The target is a Nudix hydrolase domain-containing protein.

Target sequence: MSDSQPQEVVAQPRTAAGVLFFDEDDRVLLVKPTYKPGWEIPGGYLHAGETPSEGAAREVKEELGITPPIGRLLVADWAPHPTEGDKLLFVFDGGVLPAHELDRIAVDQVEVGGYAFHTTAQLDELLIPRLARRVDAACAARTRSETVYLEHGATRP

Starting nanobody binder, numbered sequentially along the chain: EVQLVESGGGLVQAGGSLRLSCAASGFTFSLNHMGWYRQAPGKQRVVVASINAGGSTKYANSVKGRFTISRDNAKNTVYLQMNSLKPEDTAVYYCARLSDGDLQRTLSWGQGTQVTVSS

Computed backbone of the complex, before any changes:
Amino acid sequence: MSDSQPQEVVAQPRTAAGVLFFDEDDRVLLVKPTYKPGWEIPGGYLHAGETPSEGAAREVKEELGITPPIGRLLVADWAPHPTEGDKLLFVFDGGVLPAHELDRIAVDQVEVGGYAFHTTAQLDELLIPRLARRVDAACAARTRSETVYLEHGATRP
Amino acid sequence: EVQLVESGGGLVQAGGSLRLSCAASGFTFSLNHMGWYRQAPGKQRVVVASINAGGSTKYANSVKGRFTISRDNAKNTVYLQMNSLKPEDTAVYYCARLSDGDLQRTLSWGQGTQVTVSS
Repeated sequence: MSDSQPQEVVAQPRTAAGVLFFDEDDRVLLVKPTYKPGWEIPGGYLHAGETPSEGAAREVKEELGITPPIGRLLVADWAPHPTEGDKLLFVFDGGVLPAHELDRIAVDQVEVGGYAFHTTAQLDELLIPRLARRVDAACAARTRSETVYLEHGATRP
Repeated sequence: EVQLVESGGGLVQAGGSLRLSCAASGFTFSLNHMGWYRQAPGKQRVVVASINAGGSTKYANSVKGRFTISRDNAKNTVYLQMNSLKPEDTAVYYCARLSDGDLQRTLSWGQGTQVTVSS
């Protein structure tokens, strides 16, 4: 009897999309959640029917109040979470934010209470380890004009 | 399906107390961070209190010493004990399931329960 019916065991990961934005000094835009310590990047889970780039743009609008172009994919990361289950995360290149977009940023104050640009040297101090690895890998991929696959924020040997 | 169902709201005189409950289902409650938010008329929804999976709590400055968040993992329930209530505590109170951080913030909201504090 095939296991392809309703009980079929196939991966159905939650899918998330985030965006790296930079300033003219190549610092990375991080956001600060209202309810927990630490920093993150703009992003969140996709809604049903969204592509990853559409979800990324929506989350940027919700969290920062802006709609800049979302560029190429930098990272795809298979990174299950202990309480959220199987999870596939995409990180897109948002490029350098021009002054007119910076002037329009308005954080939502519900889930995101602030934002700031930080150097990549600060990521290990500001982000949880797997997110720091994911952002570091995304920055390196951006420099090399590549897209990289990760597991738990790390390159697969 | 994730469900968060708040109860315990109502009308209370200033100086009084209320205890809100939020019954949770559809996820492993004991492993999730939980929170209470509130939204006063015409205002943005803001955090009131949070409790992580290990039981550690945080409070908005406006409620410290008056409100206590707690959880009962055996009953899949999070509580907000609200003492010394003031008219400015009037709001719809929302239970929230909070993300542990991978590009996500709030995972789920309840429908809300109204708290009205009369002078």

Every structure and every effect on binding described here is computed, not measured.

## Step 1: Positions 101 and 103

Gly101Pro and Leu103Gly, both in the binder's third complementarity-determining region (CDR3), render it less sticky toward the target in the prediction. Neither this variant nor the starting binder can be placed on the target reliably, so contacts cannot explain the difference. The starting sequence remains the working design.

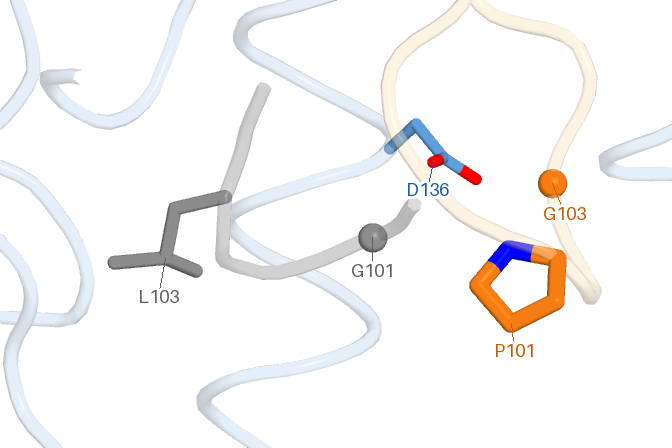
Leu103Gly and Gly101Pro are shown with target Asp136, the old binder laid onto the new pose, with old side chains gray, new ones orange and target residues blue. Here and below, any dashes link polar atoms that lie close in one sampled model; the text goes by what most predictions agree on, which may be fewer bonds.

## Step 2: Position 58

Under Lys58Tyr, in CDR2, predicted affinity goes up sharply. The binder now has a well-defined placement, in which its Tyr58 grazes target Thr34 and Tyr35. Such light contact hardly accounts for so large a gain. Removing the lysine may also matter, because this target loop carries its own positive charge at Lys36. The Tyr58 variant becomes the working design.

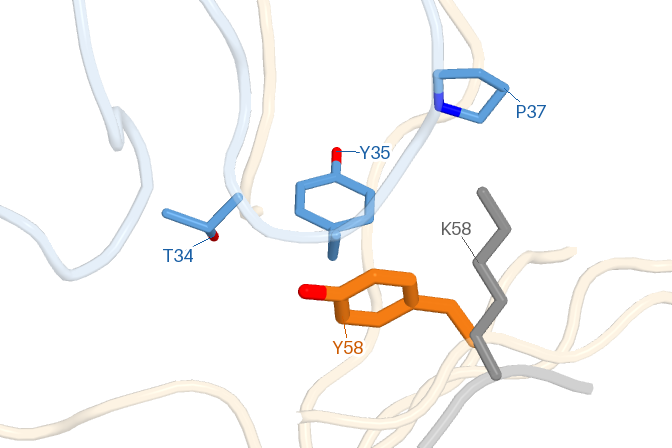
Lys58Tyr is shown with target Thr34, Tyr35 and Pro37.

## Step 3: Positions 33 and 102

If the binder is given His33Ile in CDR1 and Asp102Trp in CDR3, it is expected to bind far worse. Binder His33 only brushes target Tyr35, but binder Asp102 forms salt bridges with target Lys87, Arg130 and Arg134 and rests against Leu131. The variant has no dependable placement. Putting a bulky, neutral ring where a carboxylate meets a positive cluster is the likelier cause, although the changes are not tested separately. Neither is kept.

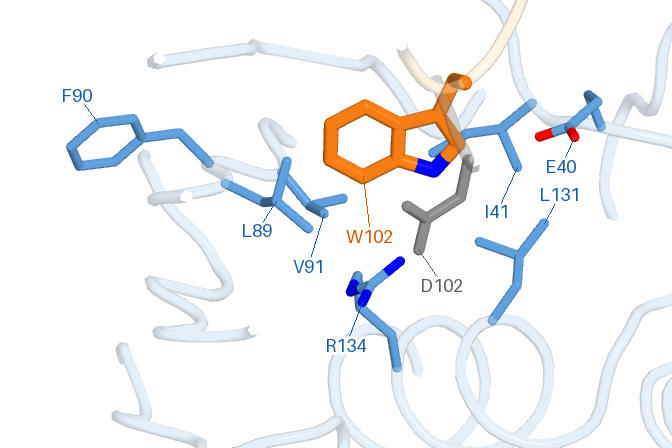
Asp102Trp is shown with target residues including Leu89, Leu131 and Arg134.

## Step 4: Position 99

Ser99Val greatly destabilizes the modelled complex. In the working design, this CDR3 serine hydrogen-bonds to target Glu84 and makes backbone hydrogen bonds to target Tyr35 and Lys36. With valine, the binder's position becomes uncertain. Valine has no hydroxyl to offer the glutamate, and its branched side chain may also crowd the loop. Ser99 stays.

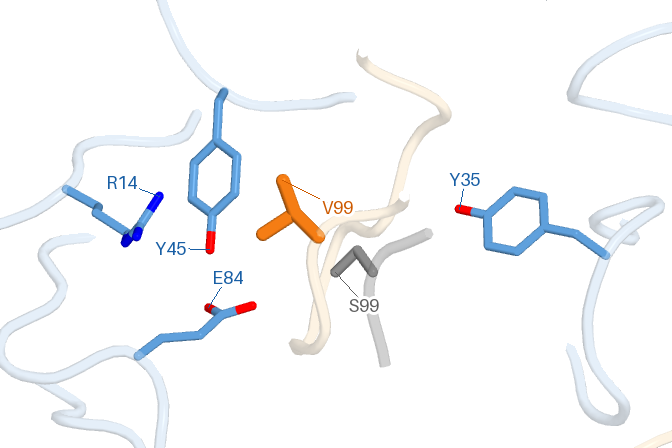
Ser99Val is shown with target Arg14, Tyr35, Tyr45 and Glu84.

## Step 5: Positions 99 and 105

The binder is changed by Ser99Ile and Arg105Phe, and what follows is a severe impairment of predicted binding. Arg105, in CDR3, pairs with target Glu40 and Glu63 and hydrogen-bonds to the backbone of target Gly43. Phenylalanine can do neither, while isoleucine again removes the serine hydroxyl. Either loss could explain why no reliable complex emerges. The working design is unchanged.

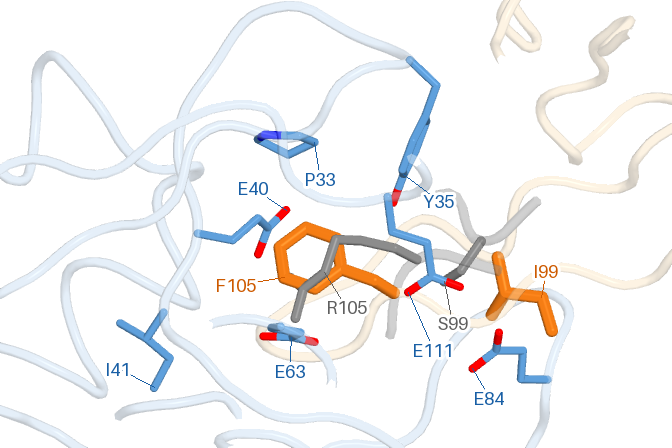
Arg105Phe and Ser99Ile are shown with target residues including Glu40, Glu63 and Glu84.

## Step 6: Positions 98 and 107

Leu98Tyr and Leu107Met are predicted to render the binder much less sticky. The two leucines lie toward opposite ends of CDR3, Leu98 against target Tyr35 and Leu107 against target Tyr45. The variant lacks a trustworthy placement, so its new contacts cannot be read. Tyrosine may be too large for position 98, but the methionine could also contribute. Both changes are dropped.

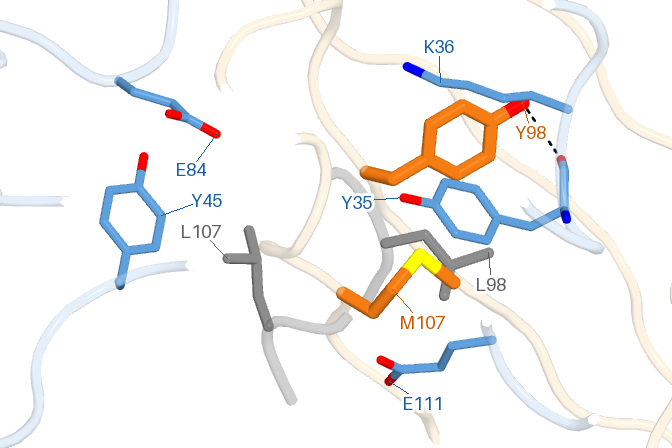
Leu107Met and Leu98Tyr are shown with target residues including Tyr35, Tyr45 and Glu111.

## Step 7: Positions 58 and 98

Under Tyr58Phe and Leu98Ile, computed affinity goes up substantially. Binder Phe58 packs against target Tyr35 and Lys36, whereas the tyrosine only skimmed that loop. Binder Ile98 touches target Tyr35, as leucine did.

Nearby, binder Asp100 gains packing and a hydrogen bond with target Tyr35, plus a salt bridge with Lys36, while binder Ser99 and Asp102 give up backbone hydrogen bonds. Removing a hydroxyl and moving a methyl branch thus appear to reorganize contacts beyond the changed residues, though this step cannot divide the credit. Both changes enter the working design.

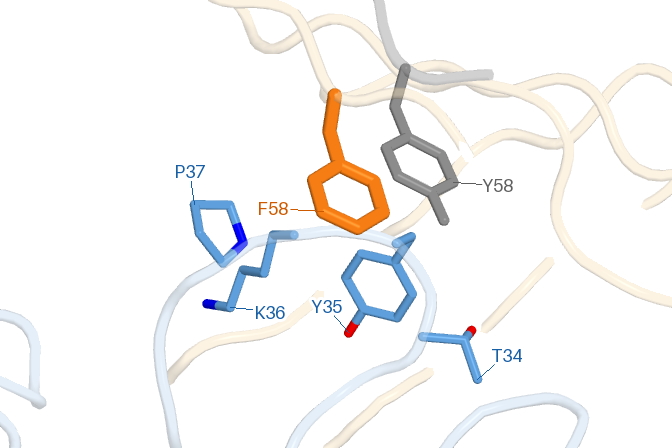
Tyr58Phe is shown with target Thr34, Tyr35, Lys36 and Pro37.

## Step 8: Positions 58 and 107

Given Phe58Asn and Leu107Val, the binder is expected to bind much worse. Small, polar asparagine is probably a poor substitute for a ring lying against target Tyr35 and Lys36. Valine shortens the binder side chain that now rests on target Glu111. No convincing placement results, perhaps because both sites lose packing surface. Phe58 and Leu107 are retained.

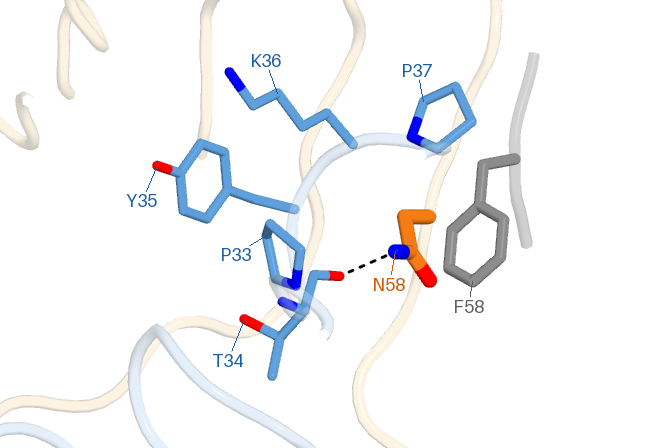
Phe58Asn is shown with the target stretch from Pro33 to Pro37.

## Step 9: Positions 104 and 106

The predicted outcome of Gln104Gly and Thr106Leu, both in CDR3, is a far less stable complex. Binder Gln104 lies against target Gly44 and Tyr45, whereas glycine makes only glancing contact with Tyr45 and Lys87. Binder Leu106 does more than the threonine it replaces, packing against target Tyr35 and Glu111 and making a backbone hydrogen bond to the latter.

Other contacts are traded, and binder Asp100 loses its hydrogen bond to target Tyr35. Lost packing and the extra flexibility of glycine may outweigh the gains, so new contacts alone are no proof of a better design. The pair is set aside.

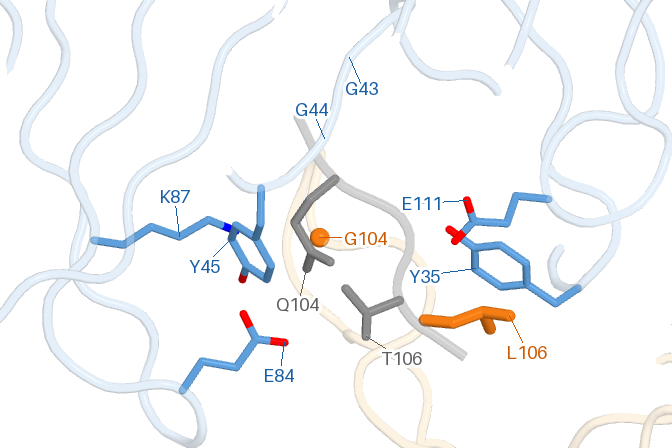
Gln104Gly and Thr106Leu are shown with target residues including Tyr35, Gly44, Tyr45 and Glu111.

## Step 10: Positions 50 and 105

The binder receives Ser50Thr and Arg105Ser, and a large impairment of computed binding follows. Ser50, in CDR2, hydrogen-bonds to the backbone of target Tyr35, and threonine at least preserves a hydroxyl. Serine at binder position 105, however, lacks the reach and charge to pair with target Glu40 and Glu63. That makes it the stronger suspect, though the variant's placement is too uncertain to check. Neither change is carried forward.

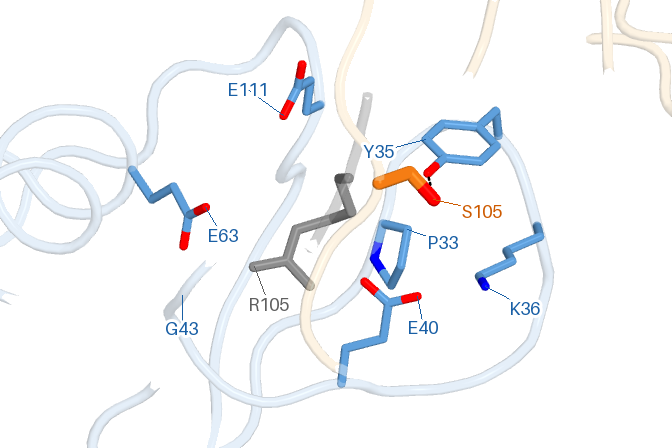
Arg105Ser is shown with target residues including Glu40, Gly43 and Glu63.

## Step 11: Positions 58 and 107

Phe58His and Leu107Phe render the modelled binder stickier toward the target. Binder His58 preserves the packing against target Tyr35 and Lys36, suggesting that a flat ring suits this site even when it is polar. Binder Phe107 keeps the contact with target Glu111 and also reaches Tyr35.

Binder Arg105 gains contact with that tyrosine too, while in the binder's framework Val47 loses it and Tyr37 lets go of target Val110. The added aromatic packing is a plausible source of the gain, but it is not isolated. Both changes join the working design.

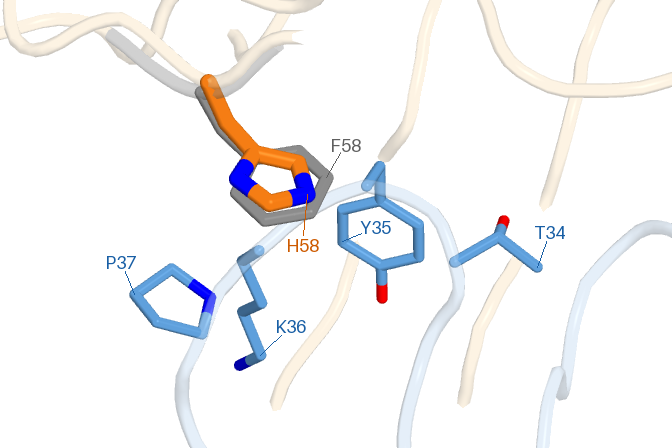
Phe58His is shown with target Thr34, Tyr35, Lys36 and Pro37.

## Step 12: Positions 105 and 106

Under Arg105Val and Thr106Trp, predicted affinity goes down steeply. Valine cannot reproduce the arginine's salt bridges with target Glu40 and Glu63 or its hydrogen bonds to the target backbone at Ile41 and Gly43. Tryptophan adds considerable bulk where binder Thr106 just reaches target Tyr45. Either could be why the binder no longer settles into a clear position. The working design stands.

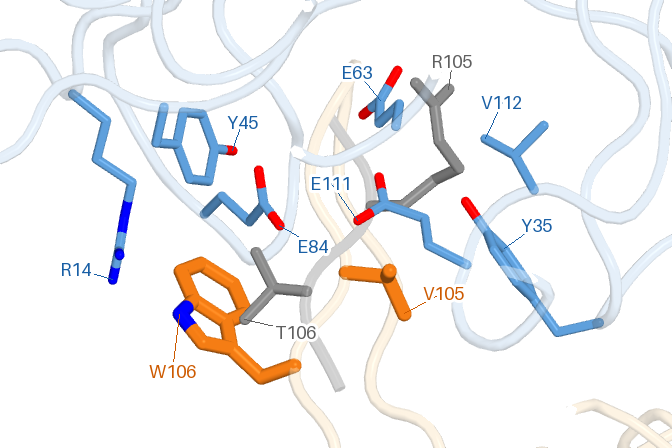
Arg105Val and Thr106Trp are shown with target residues including Tyr35, Tyr45 and Glu63.

## Step 13: Positions 99 and 105

If the binder is given Ser99Asn and Arg105Lys, it is predicted to bind far worse. Much of the chemistry survives: binder Asn99 still hydrogen-bonds to target Glu84, and binder Lys105 still pairs with target Glu40 and Glu63. However, the hydrogen bonds to the backbone of target Ile41 and Gly43 disappear, and binder Asp102 loses its salt bridge with target Lys87.

Charge alone may be insufficient at position 105, since arginine's broad guanidinium group can span more acceptors than lysine's amine. The larger residue at 99 could share the blame. Both changes are rejected.

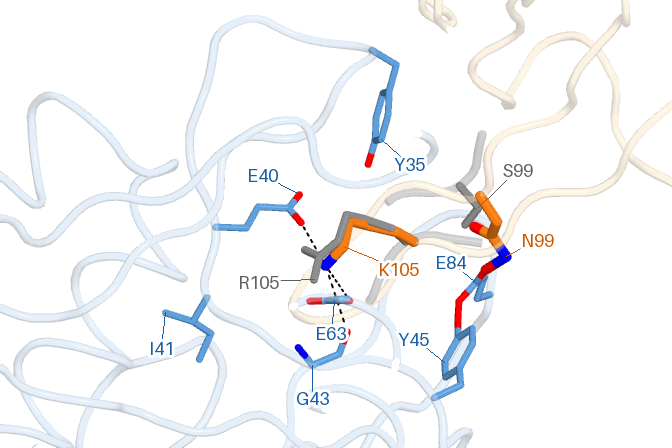
Arg105Lys and Ser99Asn are shown with target residues including Glu40, Ile41, Gly43, Glu63 and Glu84.

## Step 14: Positions 102 and 103

Asp102Gly with Leu103Thr strongly destabilizes the computed complex. Glycine forfeits the salt bridges to target Lys87, Arg130 and Arg134. Binder Leu103 sits against a hydrophobic patch of target Ala16, Ala17, Ile41 and Leu89, of which threonine reaches only Ile41. Its main-chain hydrogen bond with target Gly44 persists, so the penalty probably comes from lost charge pairing, lost nonpolar contact or both. Asp102 and Leu103 stay.

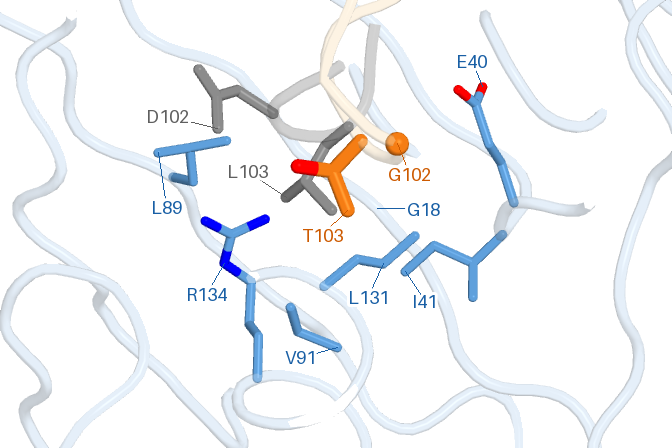
Leu103Thr and Asp102Gly are shown with target residues including Ile41, Leu89, Leu131 and Arg134.

## Step 15: Positions 102 and 104

The binder is changed by Asp102Glu and Gln104Gly, and predicted binding is heavily impaired. The longer Glu102 keeps salt bridges with target Arg130 and Arg134 but loses Lys87 and Leu89. Binder Gly104 scarcely meets target Gly44 and Tyr45, and binder Arg105 loses its hydrogen bond to target Ile41. Because Gln104Gly also features in the decline at step 9, the fault cannot be pinned on glutamate. Neither change is adopted.

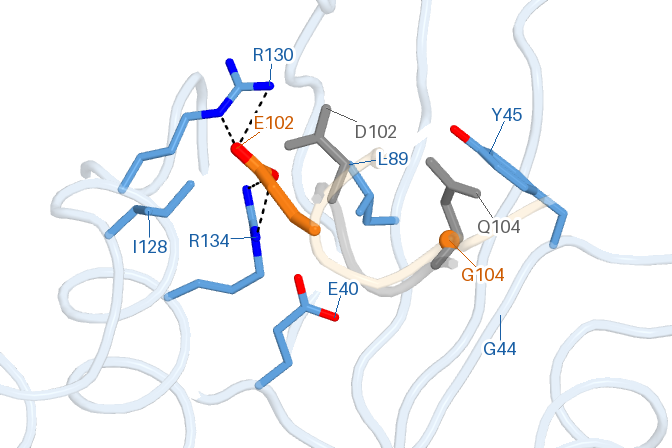
Asp102Glu and Gln104Gly are shown with target residues including Gly44, Tyr45, Arg130 and Arg134.

## Step 16: Positions 98 and 99

Ile98Arg and Ser99Tyr render the binder far less sticky in the prediction. A long, charged side chain replaces the isoleucine beside target Tyr35, and a large ring replaces the serine bonded to target Glu84. Crowding is a reasonable guess, but there is no reliable placement to confirm it. The working design keeps Ile98 and Ser99.

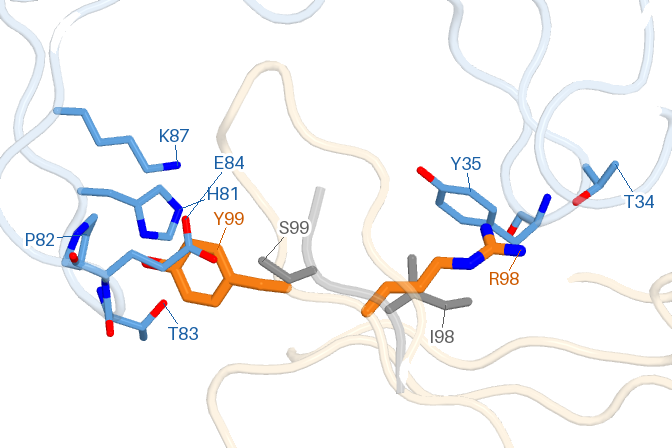
Ser99Tyr and Ile98Arg are shown with the variant laid onto the earlier design's pose, among target residues including Tyr35, Thr83 and Glu84.

## Step 17: Position 98

Under Ile98Leu alone, modelled affinity goes down sharply. Both isomers touch target Tyr35, but with leucine the binder shifts. Its Asp100 loses the packing and hydrogen bond with target Tyr35 and the salt bridge with Lys36, and contacts regained by binder Tyr37, Val47 and Ser99 apparently do not compensate.

These Asp100 contacts are the ones that arrive in step 7, which suggests that Ile98 contributes to that gain. Isoleucine branches closer to the backbone and may hold the loop so that Asp100 can engage. Ile98 is retained.

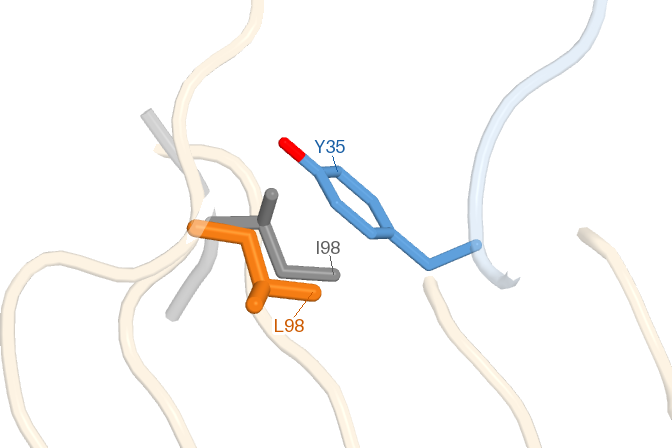
Ile98Leu is shown with target Tyr35.

## What this target wants

The best design is the one from step 11, which differs from the start by Lys58His, Leu98Ile and Leu107Phe. It is predicted to bind far better than the start, with a confidently modelled interface.

Final sequence: EVQLVESGGGLVQAGGSLRLSCAASGFTFSLNHMGWYRQAPGKQRVVVASINAGGSTHYANSVKGRFTISRDNAKNTVYLQMNSLKPEDTAVYYCARISDGDLQRTFSWGQGTQVTVSS

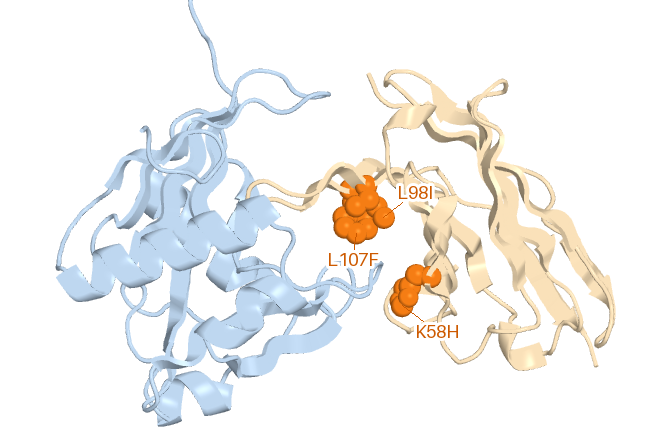
The whole final complex is shown with the target pale blue, the binder pale orange and the side chains that differ from the start as orange spheres.

The predictions favor a binder that surrounds target Tyr35. That means isoleucine over leucine at binder position 98 and a ring at 58, with His58 and Phe107 the best pairing tried. Binder His33 and Ser50 hydrogen-bond to the tyrosine's backbone, and binder Asp100 engages both it and target Lys36.

Along the rest of CDR3, they favor a close chemical match to each target patch. Binder Ser99 offers a small hydroxyl to target Glu84, and binder Asp102 meets the positive cluster of target Lys87, Arg130 and Arg134. Binder Leu103 covers the hydrophobic patch, and Gln104 lies against target Gly44 and Tyr45. Binder Arg105 reaches target Glu40, Glu63 and the nearby backbone together.

Many of these preferences rest on paired changes and remain inferences. With that caution, the predictions argue against lysine at binder position 58, bulky replacements at 98, hydrophobic ones at 99, shorter side chains at 103 or 104, and giving up the aspartate at 102 or the arginine at 105.